# Minibinder variants against a loop-rich face of amicyanin

The site on amicyanin, a protein from Alphaproteobacteria, mixes two kinds of chemistry. Its loops expose isoleucine, proline, valine and leucine side chains among charged aspartates, lysine and arginine. A binder has to cover the nonpolar surface while leaving the charged groups with either water or a suitable partner.

Target sequence: MARYRHLPGAALAAALATPLTAAAALAAEPAEVRIDNFTFNPPSLTVAPGTVVTFSNADDIPHTVAASDRSWKSPVLDTGQSFSFTFAKPGSYAYFCSLHPRMVGVVVVAGP

The starting design is a 63-residue minibinder with three helices: SEEEFEKYYPYALPEPKLDKLVEEYKKMKKENGGDSPTSKELRKLITKEAKEHDKEWDKRMGF

Folding the sequences together gives this model.
């Protein structure tokens, strides 16, 4: 009579069979920084290594995004334009608008 | 602060023309309750000046 074992939660165990898939979904989710009213939103963004961050200009005047260490820079982004950059390595990556240098932000790439 | 500004922008190009145009645009738009034909032309000039500034900035910074 081994066929009648009651395994309550067997269906819930099948739901747990995908924890590796959930972890993979967290690895490199796309992220956005909105540029509006002379501000990067959010001004501090924490992401996983390998995340693509998209900077989108929603302001009615042009802006740029320039790495403070000069390793990368967007072109001029007019209203509705965007620029994407992949942050591969853990660290803190400050940036600013080269047209409005008091506009600053940071992308923090978390370690493993 | 001015010290933090100098740190983040060590090869600053003078840009008072662009900053003044942006200030004039924002003031005009606020006073008029929105865009007007004059403010839209000023926005086009701001975009032109921003692209010229950016071209010189890239050249100076080695981009």
């Amino acid at each position: 009579m081994a066929r009648y074992r009651h395994l309550p939660g067997a269906a819930l165990a099948a739901a747990l069979a995908t924890p590796l898939t959930a972890a993979a979904a967290l690895a490199a989710e796309p992220a956005e920084v909105r540029i509006d009213n002379f501000t990067f939103n959010p001004p501090s963004l924490t992401v996983a290594p390998g995340t693509v961050v998209t900077f989108s200009n929603a302001d009615d005047i042009p802006h740029t995004v320039a790495a403070s260490d000069r390793s990368w820079k967007s072109p001029v982004l007019d209203t509705g334009q965007s620029f994407s950059f992949t942050f591969a390595k853990p660290g803190s990556y400050a940036y600013f608008c080269s047209l409005h240098p008091r506009m600053v932000g940071v992308v923090v790439v978390a370690g493993p | 602060s001015e010290e933090e500004f100098e740190k983040y922008y060590p090869y600053a190009l003078p840009e008072p023309k662009l900053d003044k145009l942006v200030e004039e645009y924002k003031k005009m738009k606020k006073e008029n309750g929105g865009d007007s034909p004059t403010s839209k032309e000023l926005r086009k000039l701001i975009t032109k000046e921003a692209k010229e500034h950016d071209k010189e900035w890239d050249k100076r910074m080695g981009f």

All structures and binding outcomes here come from a model, and none has been measured. Each variant is compared with the baseline, the best design up to that point. Mutations are always in the binder, and target residues are labelled as such.

## 1. M61D

M61D gives weaker predicted binding than the starting design. M61, in helix 3, only grazes target R70, whereas the aspartate forms a salt bridge with it. The contacts do not explain the loss, though an exposed ion pair often gains little, and aspartate supports a helix less well than methionine. M61 stays.

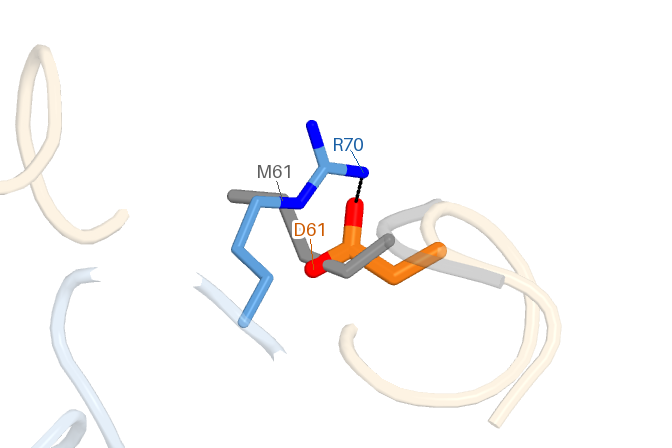
M61D beside target R70, with the old side chain in gray, the new one in orange and the target in blue. Only one of the repeated predictions is pictured each time, with dashes for its possible hydrogen bonds; the text follows the consensus of the predictions, so the two can differ.

## 2. D58N

The D58N variant ranks higher and becomes the baseline. This helix 3 residue still rests against target K73, but a hydrogen bond replaces its salt bridge. Binder D54 already pairs with that lysine, so a neutral amide may keep a useful contact while easing repulsion between neighboring carboxylates. The gain comes even though Y25 loses its hydrogen bond to target D60 and K26 leaves target F38.

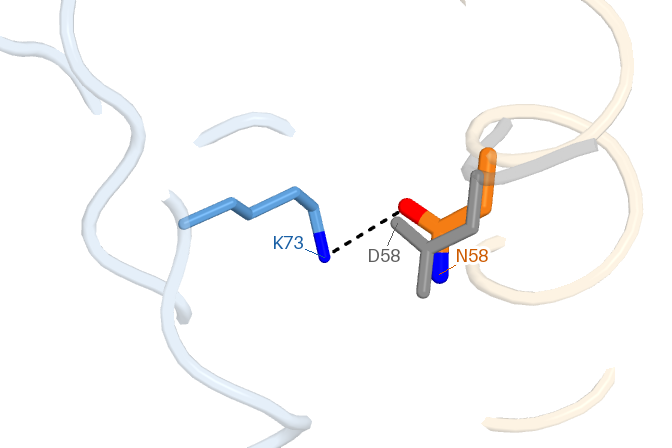
D58N and target K73.

## 3. H53L

With H53L, predicted binding is essentially unchanged. Histidine and leucine both lie against target L99 from helix 3, while nearby A50 loses its contact with that residue. A fully nonpolar side chain seems tolerated here without adding anything, and the baseline keeps H53.

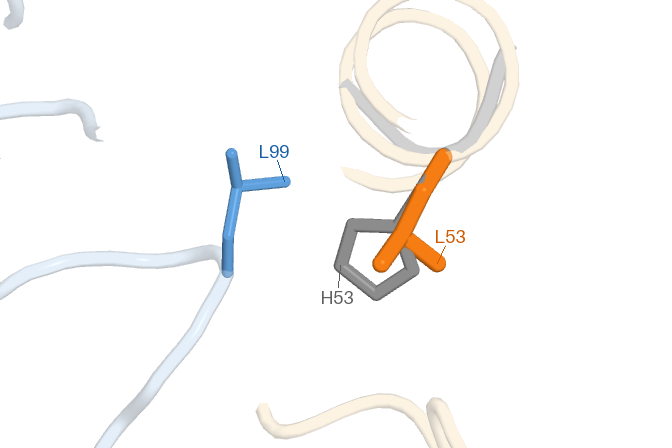
H53L near target L99, with the old binder superimposed on the new pose.

## 4. D54L

D54L is predicted to impair binding severely. In the baseline, this helix 3 aspartate forms a salt bridge with target K73 and sits against target V76. The leucine variant cannot be placed reliably on the target, so its contacts are unknown. Removing the lysine's charge partner is a plausible cause, and D54 is retained.

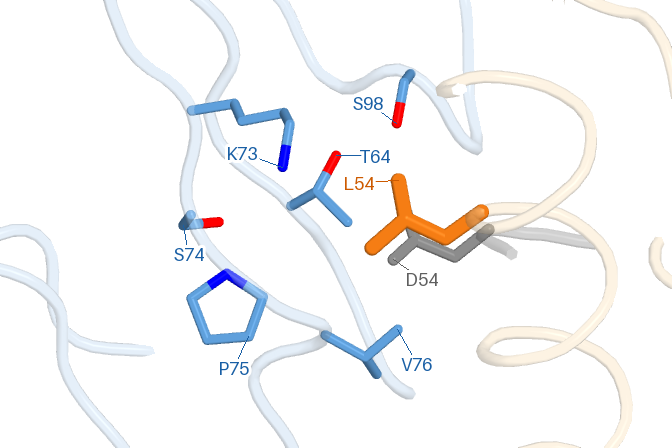
D54L among target residues including T64, K73, V76 and S98.

## 5. K29N and F63W

Together, K29N and F63W make a poorer predicted binder, and neither is kept. In helix 2, position 29 gives up its salt bridge to target D60, and K26 loses its bridges to target D59 and D60. The terminal tryptophan covers target R70, W72 and K73, as phenylalanine does. Lost charge pairing may outweigh the contacts that Y25 and K26 regain, but the two mutations cannot be separated.

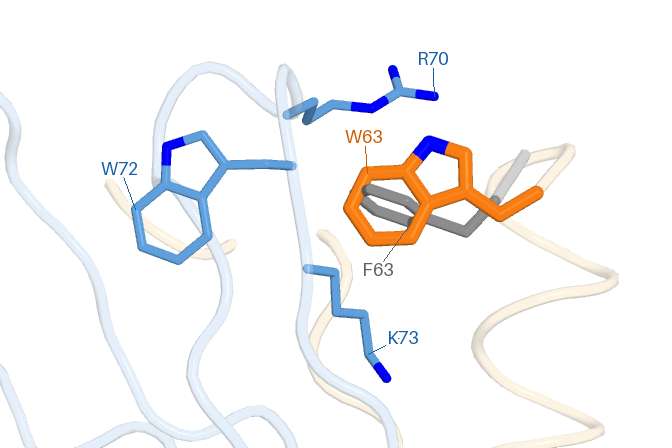
F63W with target R70, W72 and K73.

## 6. E15S

Predicted binding is stronger with E15S, which joins D58N in the baseline. The glutamate, in the loop before helix 2, has no lasting contact with the target, and serine merely brushes target L99. A50 loses its own contact with that leucine. These shifts hardly explain the gain, although a small neutral residue may be easier to accommodate near a nonpolar patch.

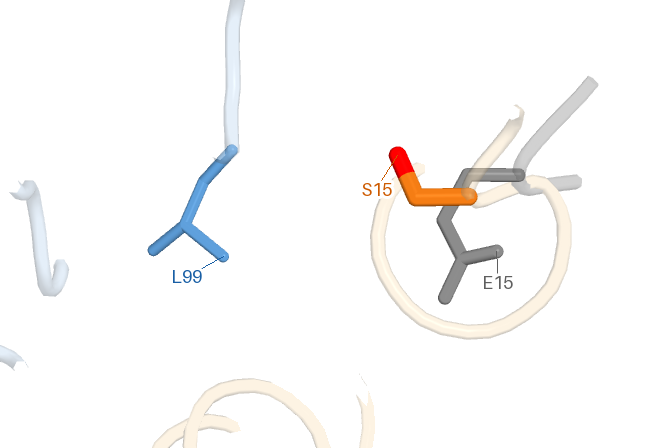
E15S next to target L99.

## 7. N58Y

N58Y ranks far lower, so asparagine stays. Tyrosine still leans on target K73 but lacks the hydrogen bond, and binder F63 loses contact with target W72. The bulky ring may both remove a polar interaction and disturb the seating of the binder's C terminus.

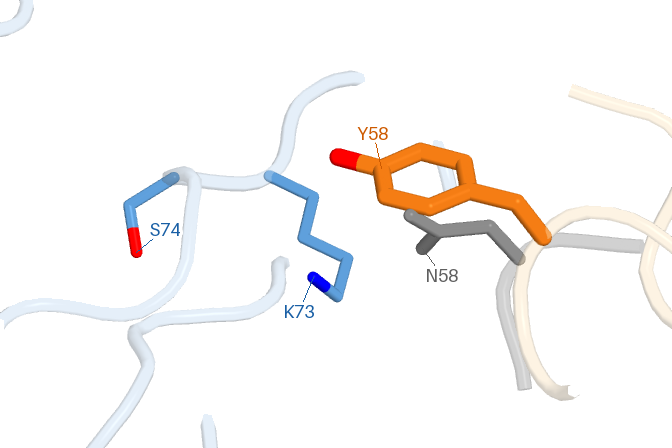
N58Y alongside target K73 and S74.

## 8. Y9L and A50F

The variant carrying Y9L and A50F is expected to be a much weaker binder and is set aside. Loop position 9 has no stable target contact before or after. In helix 3, A50 touches target P62, while phenylalanine also reaches target H63, T64, V76 and L99. Touching more residues need not mean fitting better: the ring may wedge the helix away from the surface. An effect of Y9L on the binder's fold is also possible.

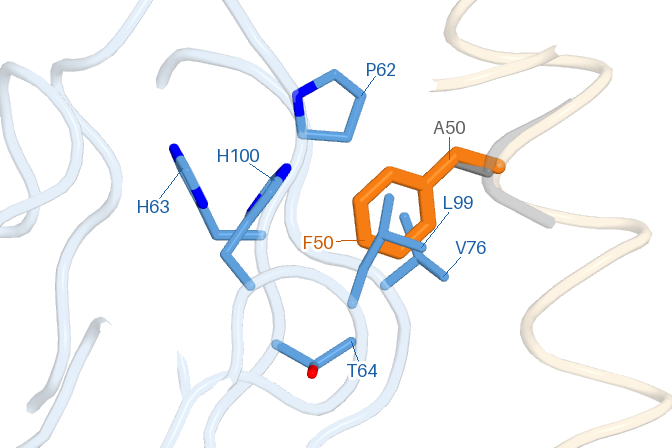
A50F amid target P62, H63, T64, V76, L99 and H100.

## 9. Y9F and D19L

Combining Y9F with D19L weakens predicted binding, and the baseline stands. Position 9 remains without a steady partner, and position 19 in helix 2 trades a faint contact with target H100 for one with target L99. Some nonpolar contacts appear elsewhere, but K26 loses its salt bridge to target D60, T47 its hydrogen bond to target D78, and W57 its contact with target F96. These indirect losses may explain the result, without showing which mutation is responsible.

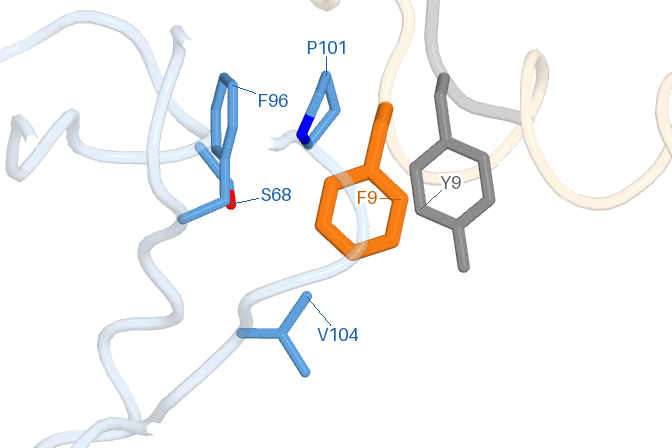
Y9F with target S68, F96, P101 and V104.

## 10. S15E and N58T

S15E plus N58T ranks lower and is not carried forward. Glutamate gives up the light touch on target L99, while threonine scarcely reaches target K73 and makes no hydrogen bond to it. New contacts, including a hydrogen bond from D54 to target S98, do not make up the difference. Because S15E undoes a favorable mutation, the cost of threonine itself is uncertain.

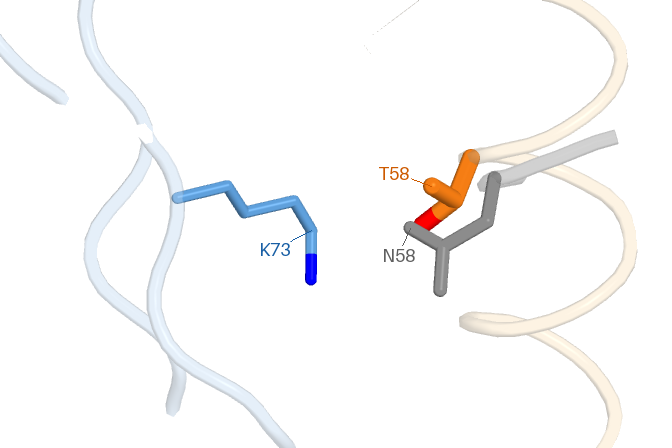
N58T beside target K73.

## 11. K29N and A50I

Predicted binding is far weaker with K29N and A50I, so both are dropped. Isoleucine extends beyond target P62 to target V76 and L99. Meanwhile, helix 2 loses the salt bridges from positions 26 and 29 to target D60, along with the contacts of L18 with target L99 and V22 with target I61. As in variant 8, a larger residue at position 50 accompanies a large decline. This suggests crowding, though neither variant changes that position alone.

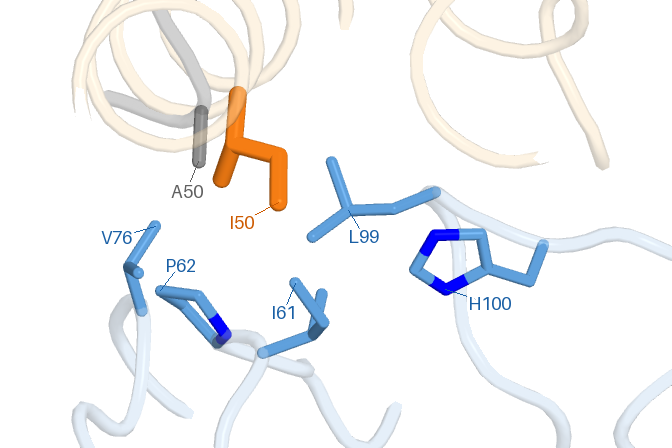
A50I among target I61, P62, V76, L99 and H100.

## 12. Y25N

Y25N ranks about level with the baseline, which keeps its tyrosine. The ring in helix 2 lies across target D60 and I61, whereas asparagine hydrogen-bonds to that aspartate. V22, I46 and A50 pick up nonpolar contacts, and K26 loses its salt bridge to target D60. The gains and losses may roughly cancel.

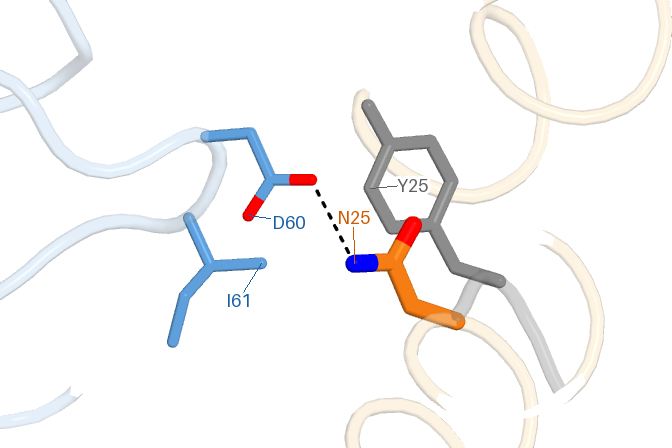
Y25N next to target D60 and I61.

## 13. D54H

D54H yields a poorer predicted binder, and aspartate again stays. Histidine contacts target T64 and V76 and hydrogen-bonds to target S98 and the backbone of target S74. However, target K73 loses its salt bridge to position 54, its hydrogen bond to N58 and its contact with W57. Taken with D54L, this suggests that the negative charge organizes the interface around the lysine, and that other polar contacts only partly replace it.

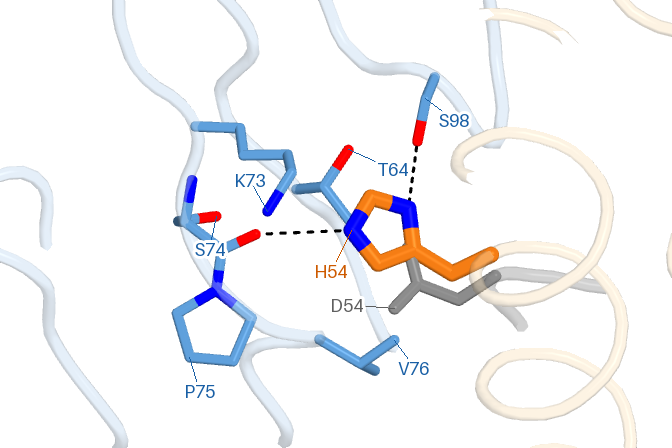
D54H with target T64, K73, S74, P75, V76 and S98.

## 14. V22I and M28E

V22I and M28E together are predicted to improve binding, and both enter the baseline. Each lies in helix 2. Isoleucine meets target I61 just as valine does, and position 28 has no persistent target contact in either form, so the contacts leave the gain unexplained. The extra carbon could fill space more snugly, or glutamate could suit the lysine-rich helix, but neither mutation can be credited alone.

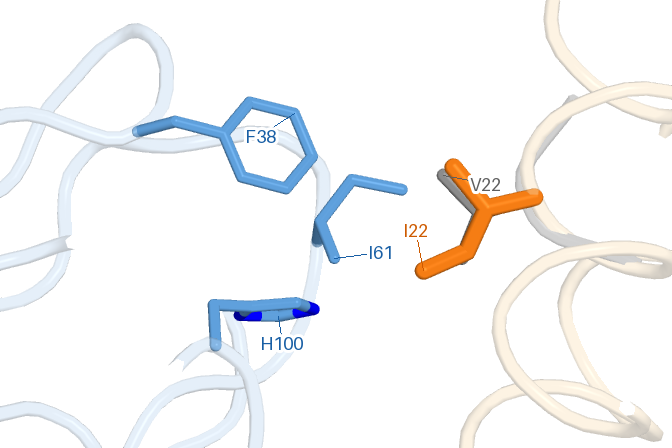
V22I near target F38, I61 and H100.

## 15. F5W and L18Q

With F5W and L18Q, the design is expected to be a weaker binder, leaving the baseline as it is. In helix 1, F5 has no steady contact, and tryptophan only skims target P101 and R102. In helix 2, glutamine exchanges leucine's packing against target L99 for a hydrogen bond to target H100. R43 also loses contact with target P62. The new bond may not repay the lost nonpolar packing, although F5W could contribute too.

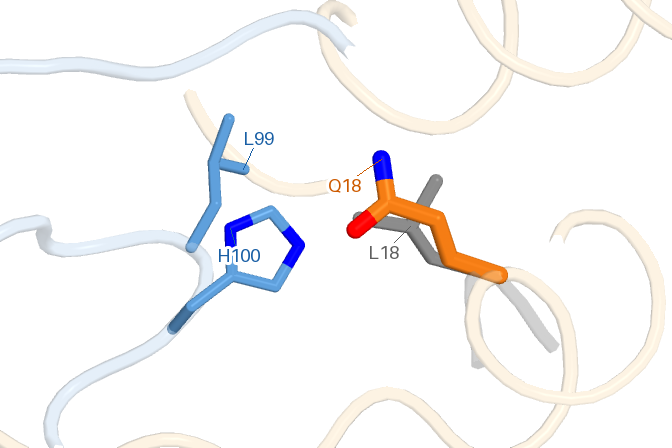
L18Q beside target L99 and H100.

## 16. F5L and R43K

F5L with R43K leaves predicted binding much the same, and the pair is not adopted. Neither residue at position 5 holds on to the target. In helix 3, lysine preserves arginine's salt bridge to target D78, but not its contact with target P62 or its hydrogen bond to the backbone of target D60. Y11 gains a hydrogen bond to the backbone of target S68. Positive charge may be the main need at position 43, unless compensation hides a cost.

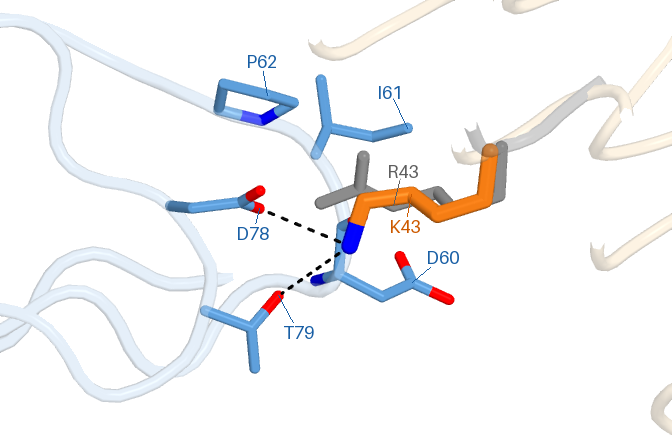
R43K with target D60, I61, P62, D78 and T79.

## The final design and what the target wants

The best design overall is variant 14, which carries E15S, V22I, M28E and D58N: SEEEFEKYYPYALPSPKLDKLIEEYKKEKKENGGDSPTSKELRKLITKEAKEHDKEWNKRMGF

It ranks far higher than the starting design, and its interface is modelled with confidence.

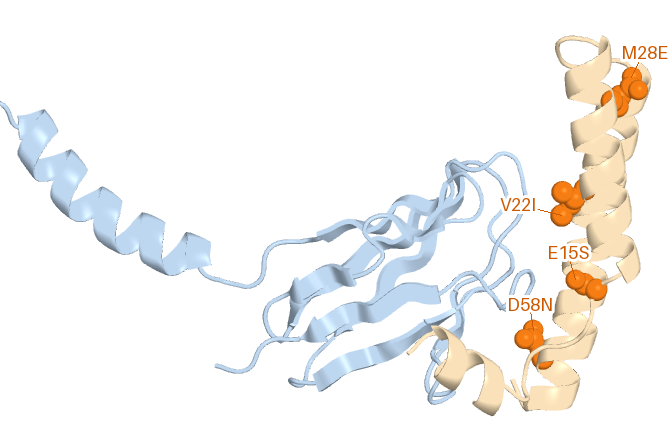
The whole final complex, with the target in pale blue, the binder in pale orange and side chains that differ from the start as orange spheres.

The predictions favor a binder that surrounds target K73 with complementary side chains: aspartate at 54 for charge pairing, neutral asparagine at 58 for a hydrogen bond, and aromatic W57 and F63 for cover. The evidence is clearest for positions 54 and 58, which are each mutated alone.

Across target I61, P62 and L99, the favored side chains are nonpolar: L18, I22, I46 and a small alanine at 50, with serine nearby at 15. Target D60 and D78 are met by positive charges at 29 and 43, supported by hydrogen bonds from Y25 and T47. Positions 25 and 53 appear more forgiving, and lysine seems acceptable at 43.

The predictions argue against replacing D54, placing tyrosine at 58 or placing aspartate at 61. More tentatively, since these mutations come in pairs, they disfavor bulk at 50, a polar residue at 18 and loss of charge at 29. On this surface, an added contact or salt bridge is not enough by itself to improve predicted binding.